Side-chain replacements in a minibinder against a YbaB/EbfC family protein

The target is a nucleoid-associated protein of the YbaB/EbfC family, from the Parcubacteria group.

Target sequence: MFENIKKLQELKKMQETFKQEKVTVEKRGVVVTINGNFEVEEIKLSANLGLDEQQNILKQCLNEAREKIQKTLAQKMMSSGIKF

Starting binder sequence: SVRAEIKRWLATLIKTLVAGPKLIGRDAGSEALERAMFSILENIFLNFLKDDPELQRFVRTAFREAIAQ

The predicted pose of the binder on its target:
């Protein structure tokens, strides 16, 4: 029981560390920031894009930000490791 | 239960690490590098759980399922 509580605490600590990782993607004035817990922290839209263009660029930003944050988390785990 | 929570957090973390790197147009070289990376990540979790065979089996299953998606 006590060892299981320690395991849970370490996993929660790792997720909190992941949440501190952030990636920002900018394309044609559209800005998206996603953290390592996959929460969207910021969306800025461009005043100079039509609605269809903004929707398309926003989708691209979100998909790219998701891929980048997942890559960053994997690299962080491989370089720092979970405590043994 | 604490063990159910452990399994939920493990599944969440593994899905986060595995589900995102799928790229359209990936060639065979990139696929091999990706699989090596996932194997390294899996071993990190297995080592964290080295005294718990049930959770190790859960981790192996979670990686296999996430990679298959």
């Amino acid at each position: 029981m006590f060892e299981n509580i320690k395991k849970l605490q370490e996993l929660k600590k790792m997720q909190e560390t992941f949440k501190q990782e952030k990636v920002t993607v900018e394309k044609r004035g559209v800005v998206v920031t996603i953290n390592g817990n996959f929460e969207v922290e910021e969306i800025k839209l461009s005043a100079n894009l039509g609605l269809d263009e903004q929707q398309n660029i926003l989708k691209q930003c979100l998909n790219e930000a998701r891929e980048k944050i997942q890559k960053t988390l994997a690299q962080k785990m491989m370089s720092s490791g979970i405590k043994f | 239960s604490v063990r159910a929570e452990i399994k939920r957090w493990l599944a969440t973390l593994i899905k986060t690490l595995v589900a995102g790197p799928k790229l359209i147009g990936r060639d065979a070289g990139s696929e091999a590098l990706e699989r090596a990376m996932f194997s390294i990540l899996e071993n990190i979790f297995l080592n964290f759980l080295k005294d718990d065979p049930e959770l190790q089996r859960f981790v192996r299953t979670a990686f296999r399922e996430a990679i298959a998606q």

All structures and binding outcomes described here come from computation, and none has been measured.

1. The replacement W9L, in the binder's first helix, gives a variant that ranks far higher than the starting design. Trp9 lies against target Leu8, Leu11, Lys12 and Gln15, whereas leucine reaches only Leu11 and Lys12. Elsewhere, binder Ile24 gains contacts with target Ile34, Phe38 and Arg66, while binder Arg3 loses a hydrogen bond to target Asn4 and its closeness to the like-charged Lys7. Removing the bulky indole may let the whole helix settle better. This variant becomes the working design.

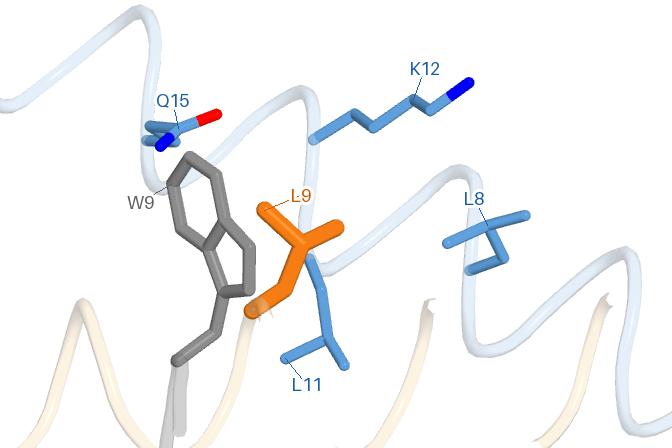
W9L beside target Leu8, Leu11, Lys12 and Gln15, with the old side chain in gray, the new one in orange and the target residues in blue. Here and below, any dashes link polar atoms that lie close in one sampled model; the text follows the consensus of the predictions, so the two can differ.

2. With L13Y, the binder is predicted to bind more weakly than the working design. Leu13, in the first helix, contacts target Leu11, Met14, Gln15 and Phe18. Tyrosine keeps these partners and adds hydrogen bonds to the backbone of Leu11 and Gln15, although binder Glu34 loses its bond to target Gln70. This largely nonpolar site probably accommodates leucine more comfortably than a large ring with a polar tip. Leu13 stays.

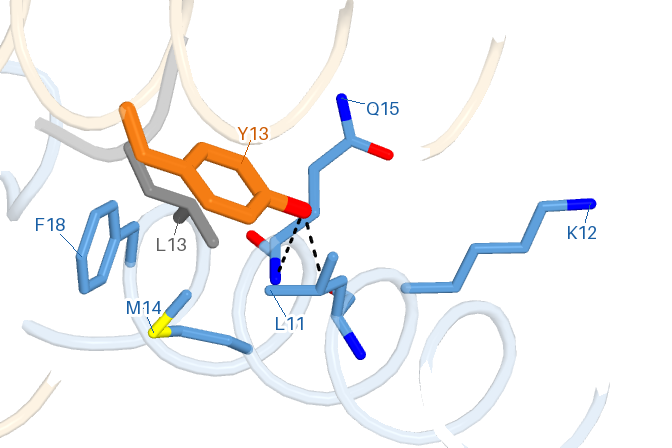
L13Y with target Leu11, Lys12, Met14, Gln15 and Phe18.

3. The I6W variant is expected to be a much weaker binder. Ile6, early in the first helix, rests against target Asn4 and Leu8. With tryptophan there, the binder cannot be placed reliably on the target, so its new contacts are unknown. A reasonable inference is that the indole is too large for the space between the helices. The working design keeps Ile6.

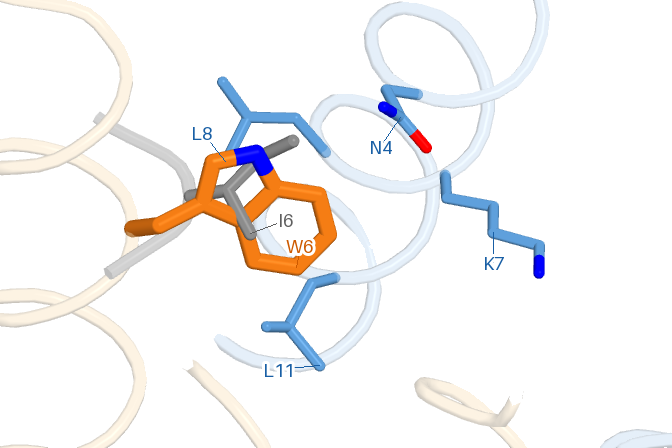
I6W near target Asn4, Lys7, Leu8 and Leu11.

4. T12S leaves the ranking essentially unchanged. Threonine at this first-helix position only grazes target Gln15, and serine does the same, which suggests that the extra methyl group contributes little. The hydrogen bond from binder Glu34 to target Gln70 and the contact of binder Phe45 with target Met14 both disappear at no evident cost. The replacement is not carried forward.

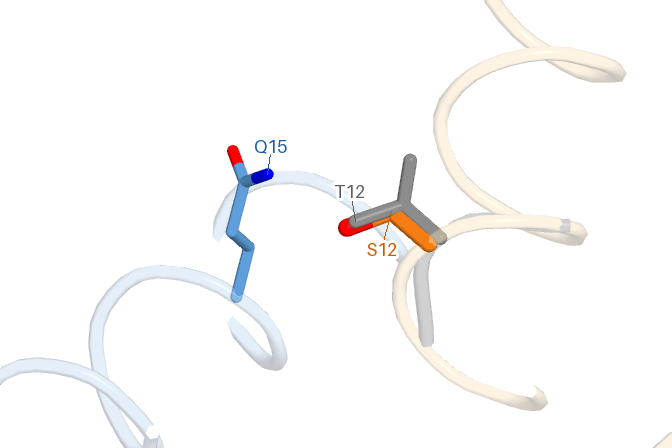
T12S next to target Gln15.

5. E34N, in the binder's second helix, is predicted to bind about as tightly as the working design. Glutamate and asparagine both form a hydrogen bond to target Gln70, whose neutral amide does not need a charged partner. Binder Met37 loses touch with target Ala74, apparently with little consequence. Glu34 is retained.

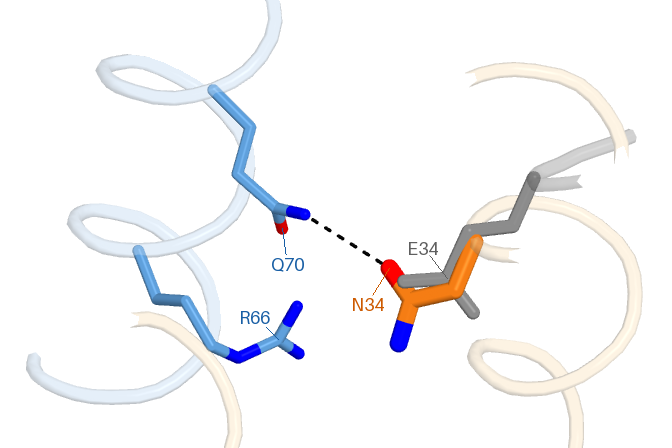
E34N with target Arg66 and Gln70.

6. The variant carrying E5W ranks far lower. Glu5 sits near the start of the first helix and leans on target Leu8, but the tryptophan variant has no dependable bound arrangement to compare with it. A nonpolar neighbor might seem to invite an aromatic ring, yet the added bulk or the lost charge may upset the way this end of the helix docks. The contacts cannot distinguish these possibilities, and Glu5 stays.

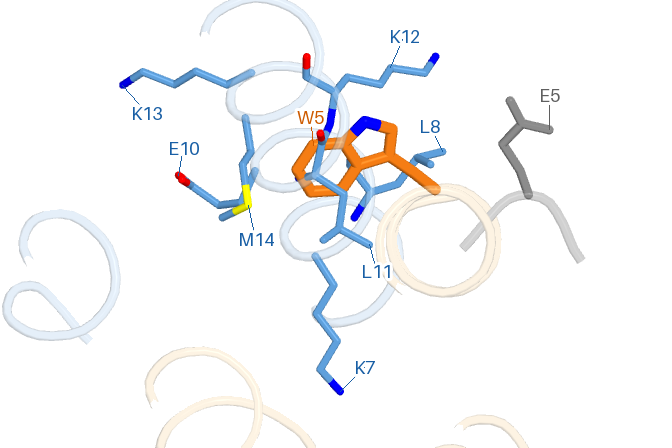
The E5W variant laid onto the earlier design's pose, with target Lys7, Leu8, Glu10, Leu11, Lys12, Lys13 and Met14.

7. A weaker binder is expected from L13I. Isoleucine preserves the contacts of Leu13 with target Leu11, Met14 and Phe18 but not with Gln15. Binder Phe45 also parts from target Met14, and binder Asp51 loses a salt bridge to target Lys7. Isoleucine matches leucine in size but branches closer to the backbone, so this result and that of tyrosine suggest a site sensitive to shape. The working design keeps leucine.

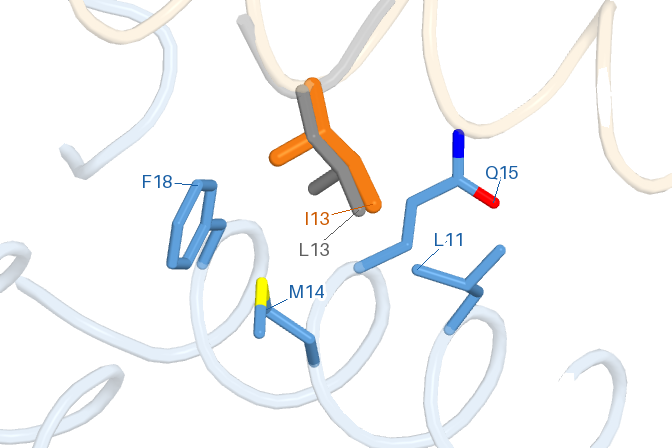
L13I among target Leu11, Met14, Gln15 and Phe18.

8. The L17M variant is predicted to bind more weakly. From the first helix, Leu17 reaches a hydrophobic cluster formed by target Phe18, Leu73 and Met77. Methionine holds on to Phe18 and Met77 but misses Leu73, and a regained hydrogen bond between binder Arg3 and target Asn4 does not compensate. The forked end of leucine probably fills this space better than a flexible, unbranched chain. Leu17 remains.

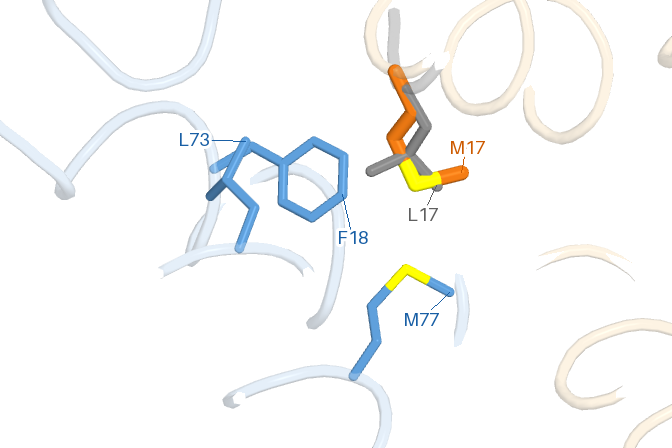
L17M against target Phe18, Leu73 and Met77.

9. With P21A, the design is expected to be a much stronger binder. Pro21, in the first helix, contacts target Phe38, Arg66 and Gln70, whereas alanine merely brushes target Ala74. Binder Ile24 leaves target Ile34 and Phe38, binder Leu13 leaves target Gln15, and binder Arg3 returns to target Asn4, close to Lys7. Such widespread changes suggest that the binder reseats itself. Proline lacks the backbone amide hydrogen that a helix uses for hydrogen bonding, so alanine may allow a more regular helix that fits the target better. The working design now carries W9L and P21A.

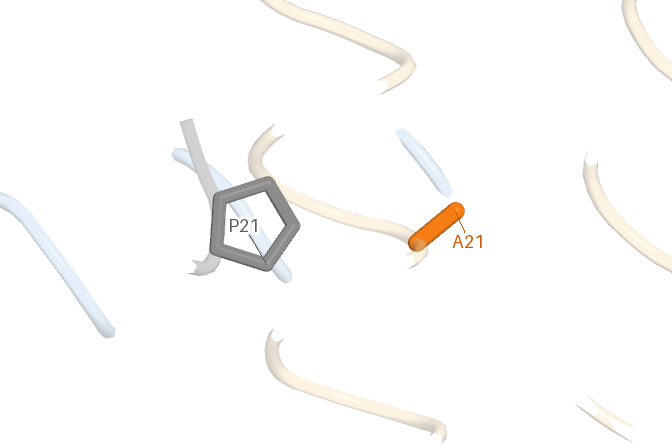
P21A with the old binder laid onto the new pose, where no target residue is near enough to be drawn.

10. I44M ranks about level with the new working design. Ile44, in the second helix, touches target Met77 and Gly81, and the longer methionine extends to Met78 and Ile82 as well. The wider contact brings no predicted advantage, perhaps because it is offset by the cost of ordering a flexible side chain. Ile44 is kept.

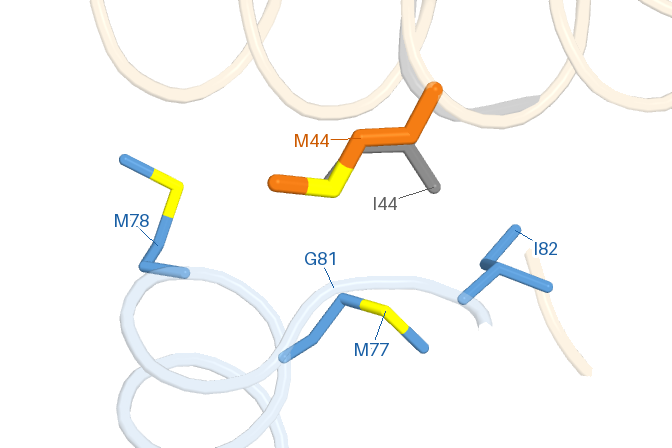
I44M with target Met77, Met78, Gly81 and Ile82.

11. Predicted binding is much the same after R3T. Arg3, at the beginning of the first helix, lies against target Asn4 and forms a hydrogen bond to it, but also brings a positive charge near target Lys7. Threonine retains a hydrogen bond to Asn4 while giving up both the packing and the like-charge pairing. These effects may cancel, or each may be small. The replacement is not adopted.

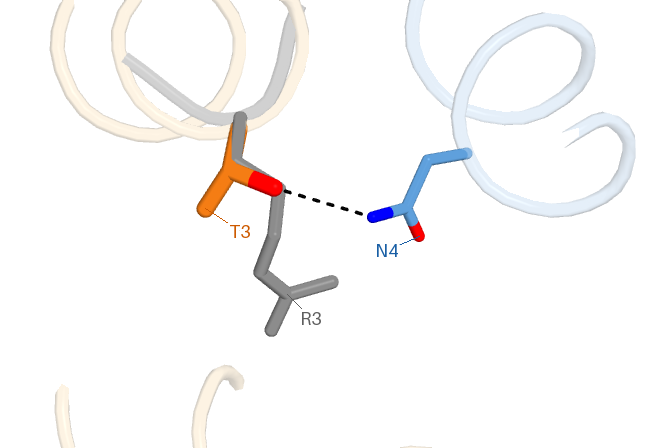
R3T beside target Asn4.

12. The R26Y variant is expected to be neither a stronger nor a weaker binder. Arg26, late in the first helix, makes a salt bridge with target Glu67 while sitting close to the positive target Lys71. Tyrosine makes no lasting contact with the target. Elsewhere, binder Glu5 gains a salt bridge to target Lys12, and binder Ile44 meets target Phe84. Losing an attraction together with a repulsion plausibly changes little overall. Arg26 stays.

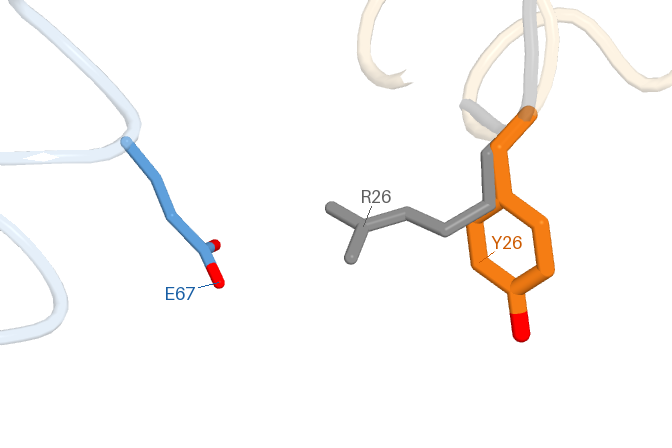
R26Y near target Glu67.

13. L23A also ranks about the same as the working design. Leu23, in the first helix, lies along target Glu67, Gln70 and Lys71. Alanine still touches Glu67 and Lys71, and binder Asp27 now comes near the like-charged Glu67. The larger nonpolar side chain appears to be dispensable against this polar stretch of the target, but trimming it gains nothing, and Leu23 is retained.

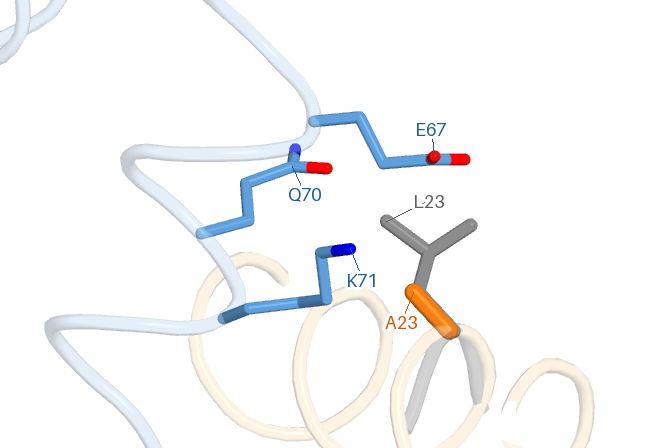
L23A with target Glu67, Gln70 and Lys71.

14. The variant with G20I is predicted to bind far more weakly. Gly20, in the first helix, makes only glancing contact with target Gln70, Lys71 and Ala74. Isoleucine presses against target Leu73, Ala74 and Met77, while binder Leu17 loses its own hold on Leu73 and Met77. New contacts from binder Leu13 to target Leu11 and Gln15, and from binder Thr16 to target Phe18, do not make up the difference. The added side chain seems to act as a wedge, displacing Leu17 where glycine permits a close approach. Gly20 is kept.

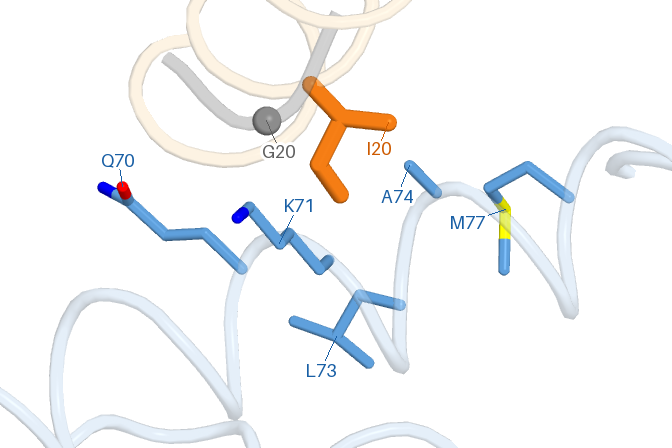
G20I among target Gln70, Lys71, Leu73, Ala74 and Met77.

15. L23R ranks far lower than the working design. Arginine stays against target Glu67, adds a salt bridge to it and forms a hydrogen bond to target Gln70, but lacks the packing of leucine on Gln70 and Lys71. These favorable-looking contacts do not explain the outcome. Since alanine is tolerated here, the cause is more likely arginine itself than the loss of leucine, possibly its length or its charge near target Lys71. Leu23 again stays.

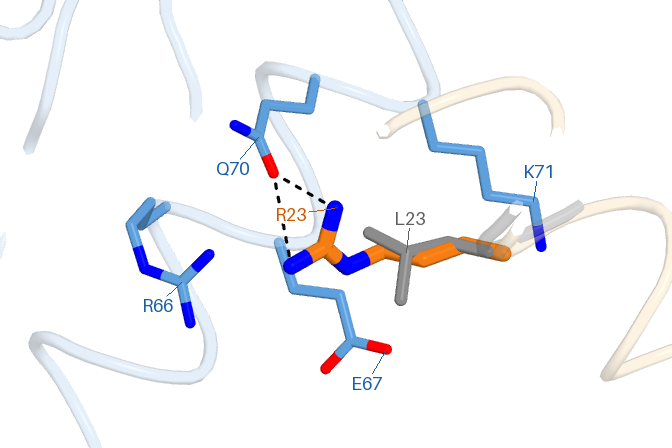
L23R with target Arg66, Glu67, Gln70 and Lys71.

16. With I40R, in the second helix, the binder is predicted to bind more tightly. Both side chains rest on target Met78. Nearby, binder Ile44 and Phe45 gain contact with target Phe84, while leaving target Gly81 and Met14, respectively. Arginine can pack through its hydrocarbon stem and leave its charged tip in water, which may suit this position. It makes no new salt bridge, so the benefit may also come from the rearrangement around Phe84. I40R joins the working design.

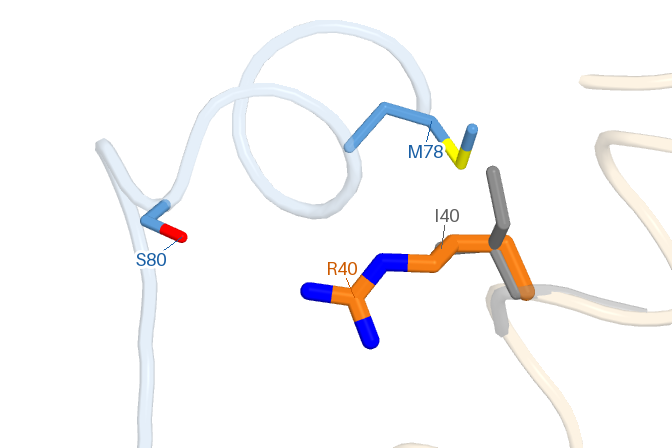
I40R beside target Met78 and Ser80.

17. The L9I variant is expected to bind about as well as this updated design. Leu9 now touches only target Leu11. Isoleucine keeps that contact and adds target Gln15, and binder Leu17 picks up target Ala74. Unlike position 13, position 9 seems indifferent to where a medium-sized aliphatic side chain branches. Leu9 is retained.

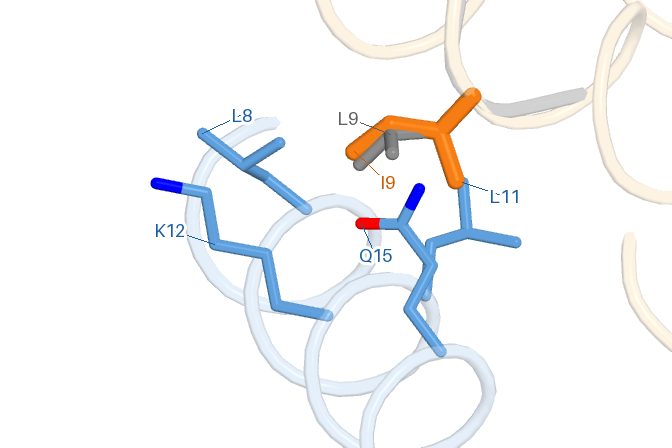
L9I with target Leu8, Leu11, Lys12 and Gln15.

18. Reversing a charge with R3E makes no appreciable difference to the ranking. The hydrogen bond and packing between Arg3 and target Asn4 vanish, as does the like-charge pairing with target Lys7, and glutamate finds no stable partner. Together with the threonine variant, this suggests that binder position 3 contributes little overall. The working design is unchanged.

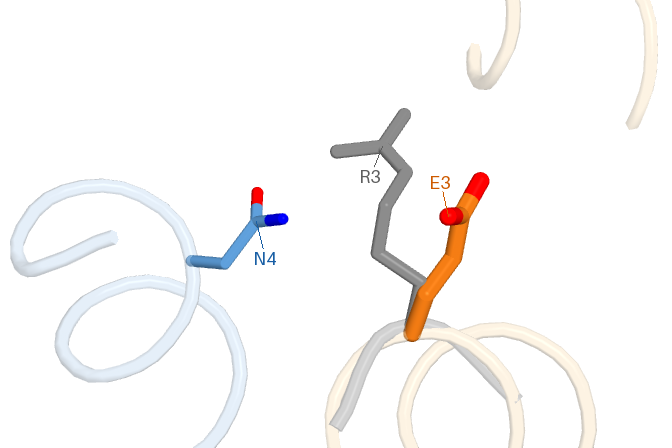
R3E near target Asn4.

The best design of the series is variant 16, which combines W9L, P21A and I40R. It ranks far higher than the starting design, and its interface is predicted with confidence.

Final binder sequence: SVRAEIKRLLATLIKTLVAGAKLIGRDAGSEALERAMFSRLENIFLNFLKDDPELQRFVRTAFREAIAQ

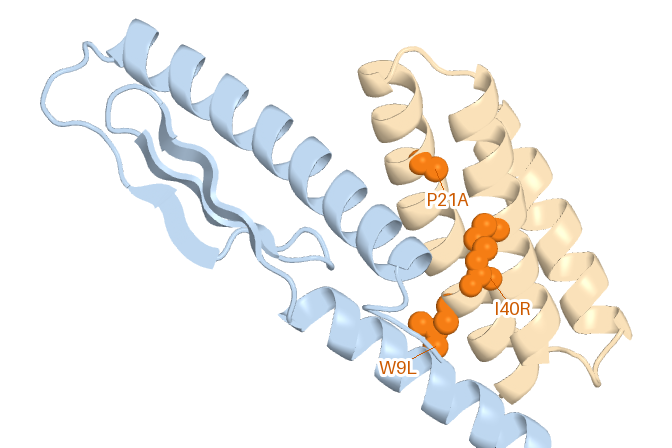
The whole final complex, with the target in pale blue, the binder in pale orange and the side chains that differ from the start as orange spheres.

The predictions favor a binder that covers the target's hydrophobic helical surfaces with closely fitting nonpolar side chains. In the first helix, binder Ile6, Leu9 and Leu10 gather around target Leu11, binder Leu13 meets target Met14 and Phe18, and binder Leu17 meets target Phe18, Leu73 and Met77. Leucine is preferred over the alternatives tried at positions 13 and 17, while either leucine or isoleucine serves at position 9. Farther along, the favored residues are small, with glycine over isoleucine at 20 and alanine over proline at 21.

In the second helix, binder Met37, Arg40, Leu41, Ile44, Phe45 and Phe48 together cover target Met77, Met78 and Phe84, with Phe48 also reaching target Lys7, Glu10 and Leu11. Arginine is favored over isoleucine at 40, and isoleucine and methionine are equivalent at 44. The roles of the others rest on modelled contacts alone, as do the salt bridges from binder Asp27 to target Lys71 and from binder Asp52 to target Lys7. Binder positions 3, 12, 26 and 34 tolerate the replacements tried.

The predictions argue against tryptophan at binder positions 5, 6 and 9, tyrosine or isoleucine at 13, methionine at 17, isoleucine at 20, proline at 21 and arginine at 23. On this target, they appear to reward side chains that let the helices seat closely more than those that simply add contacts.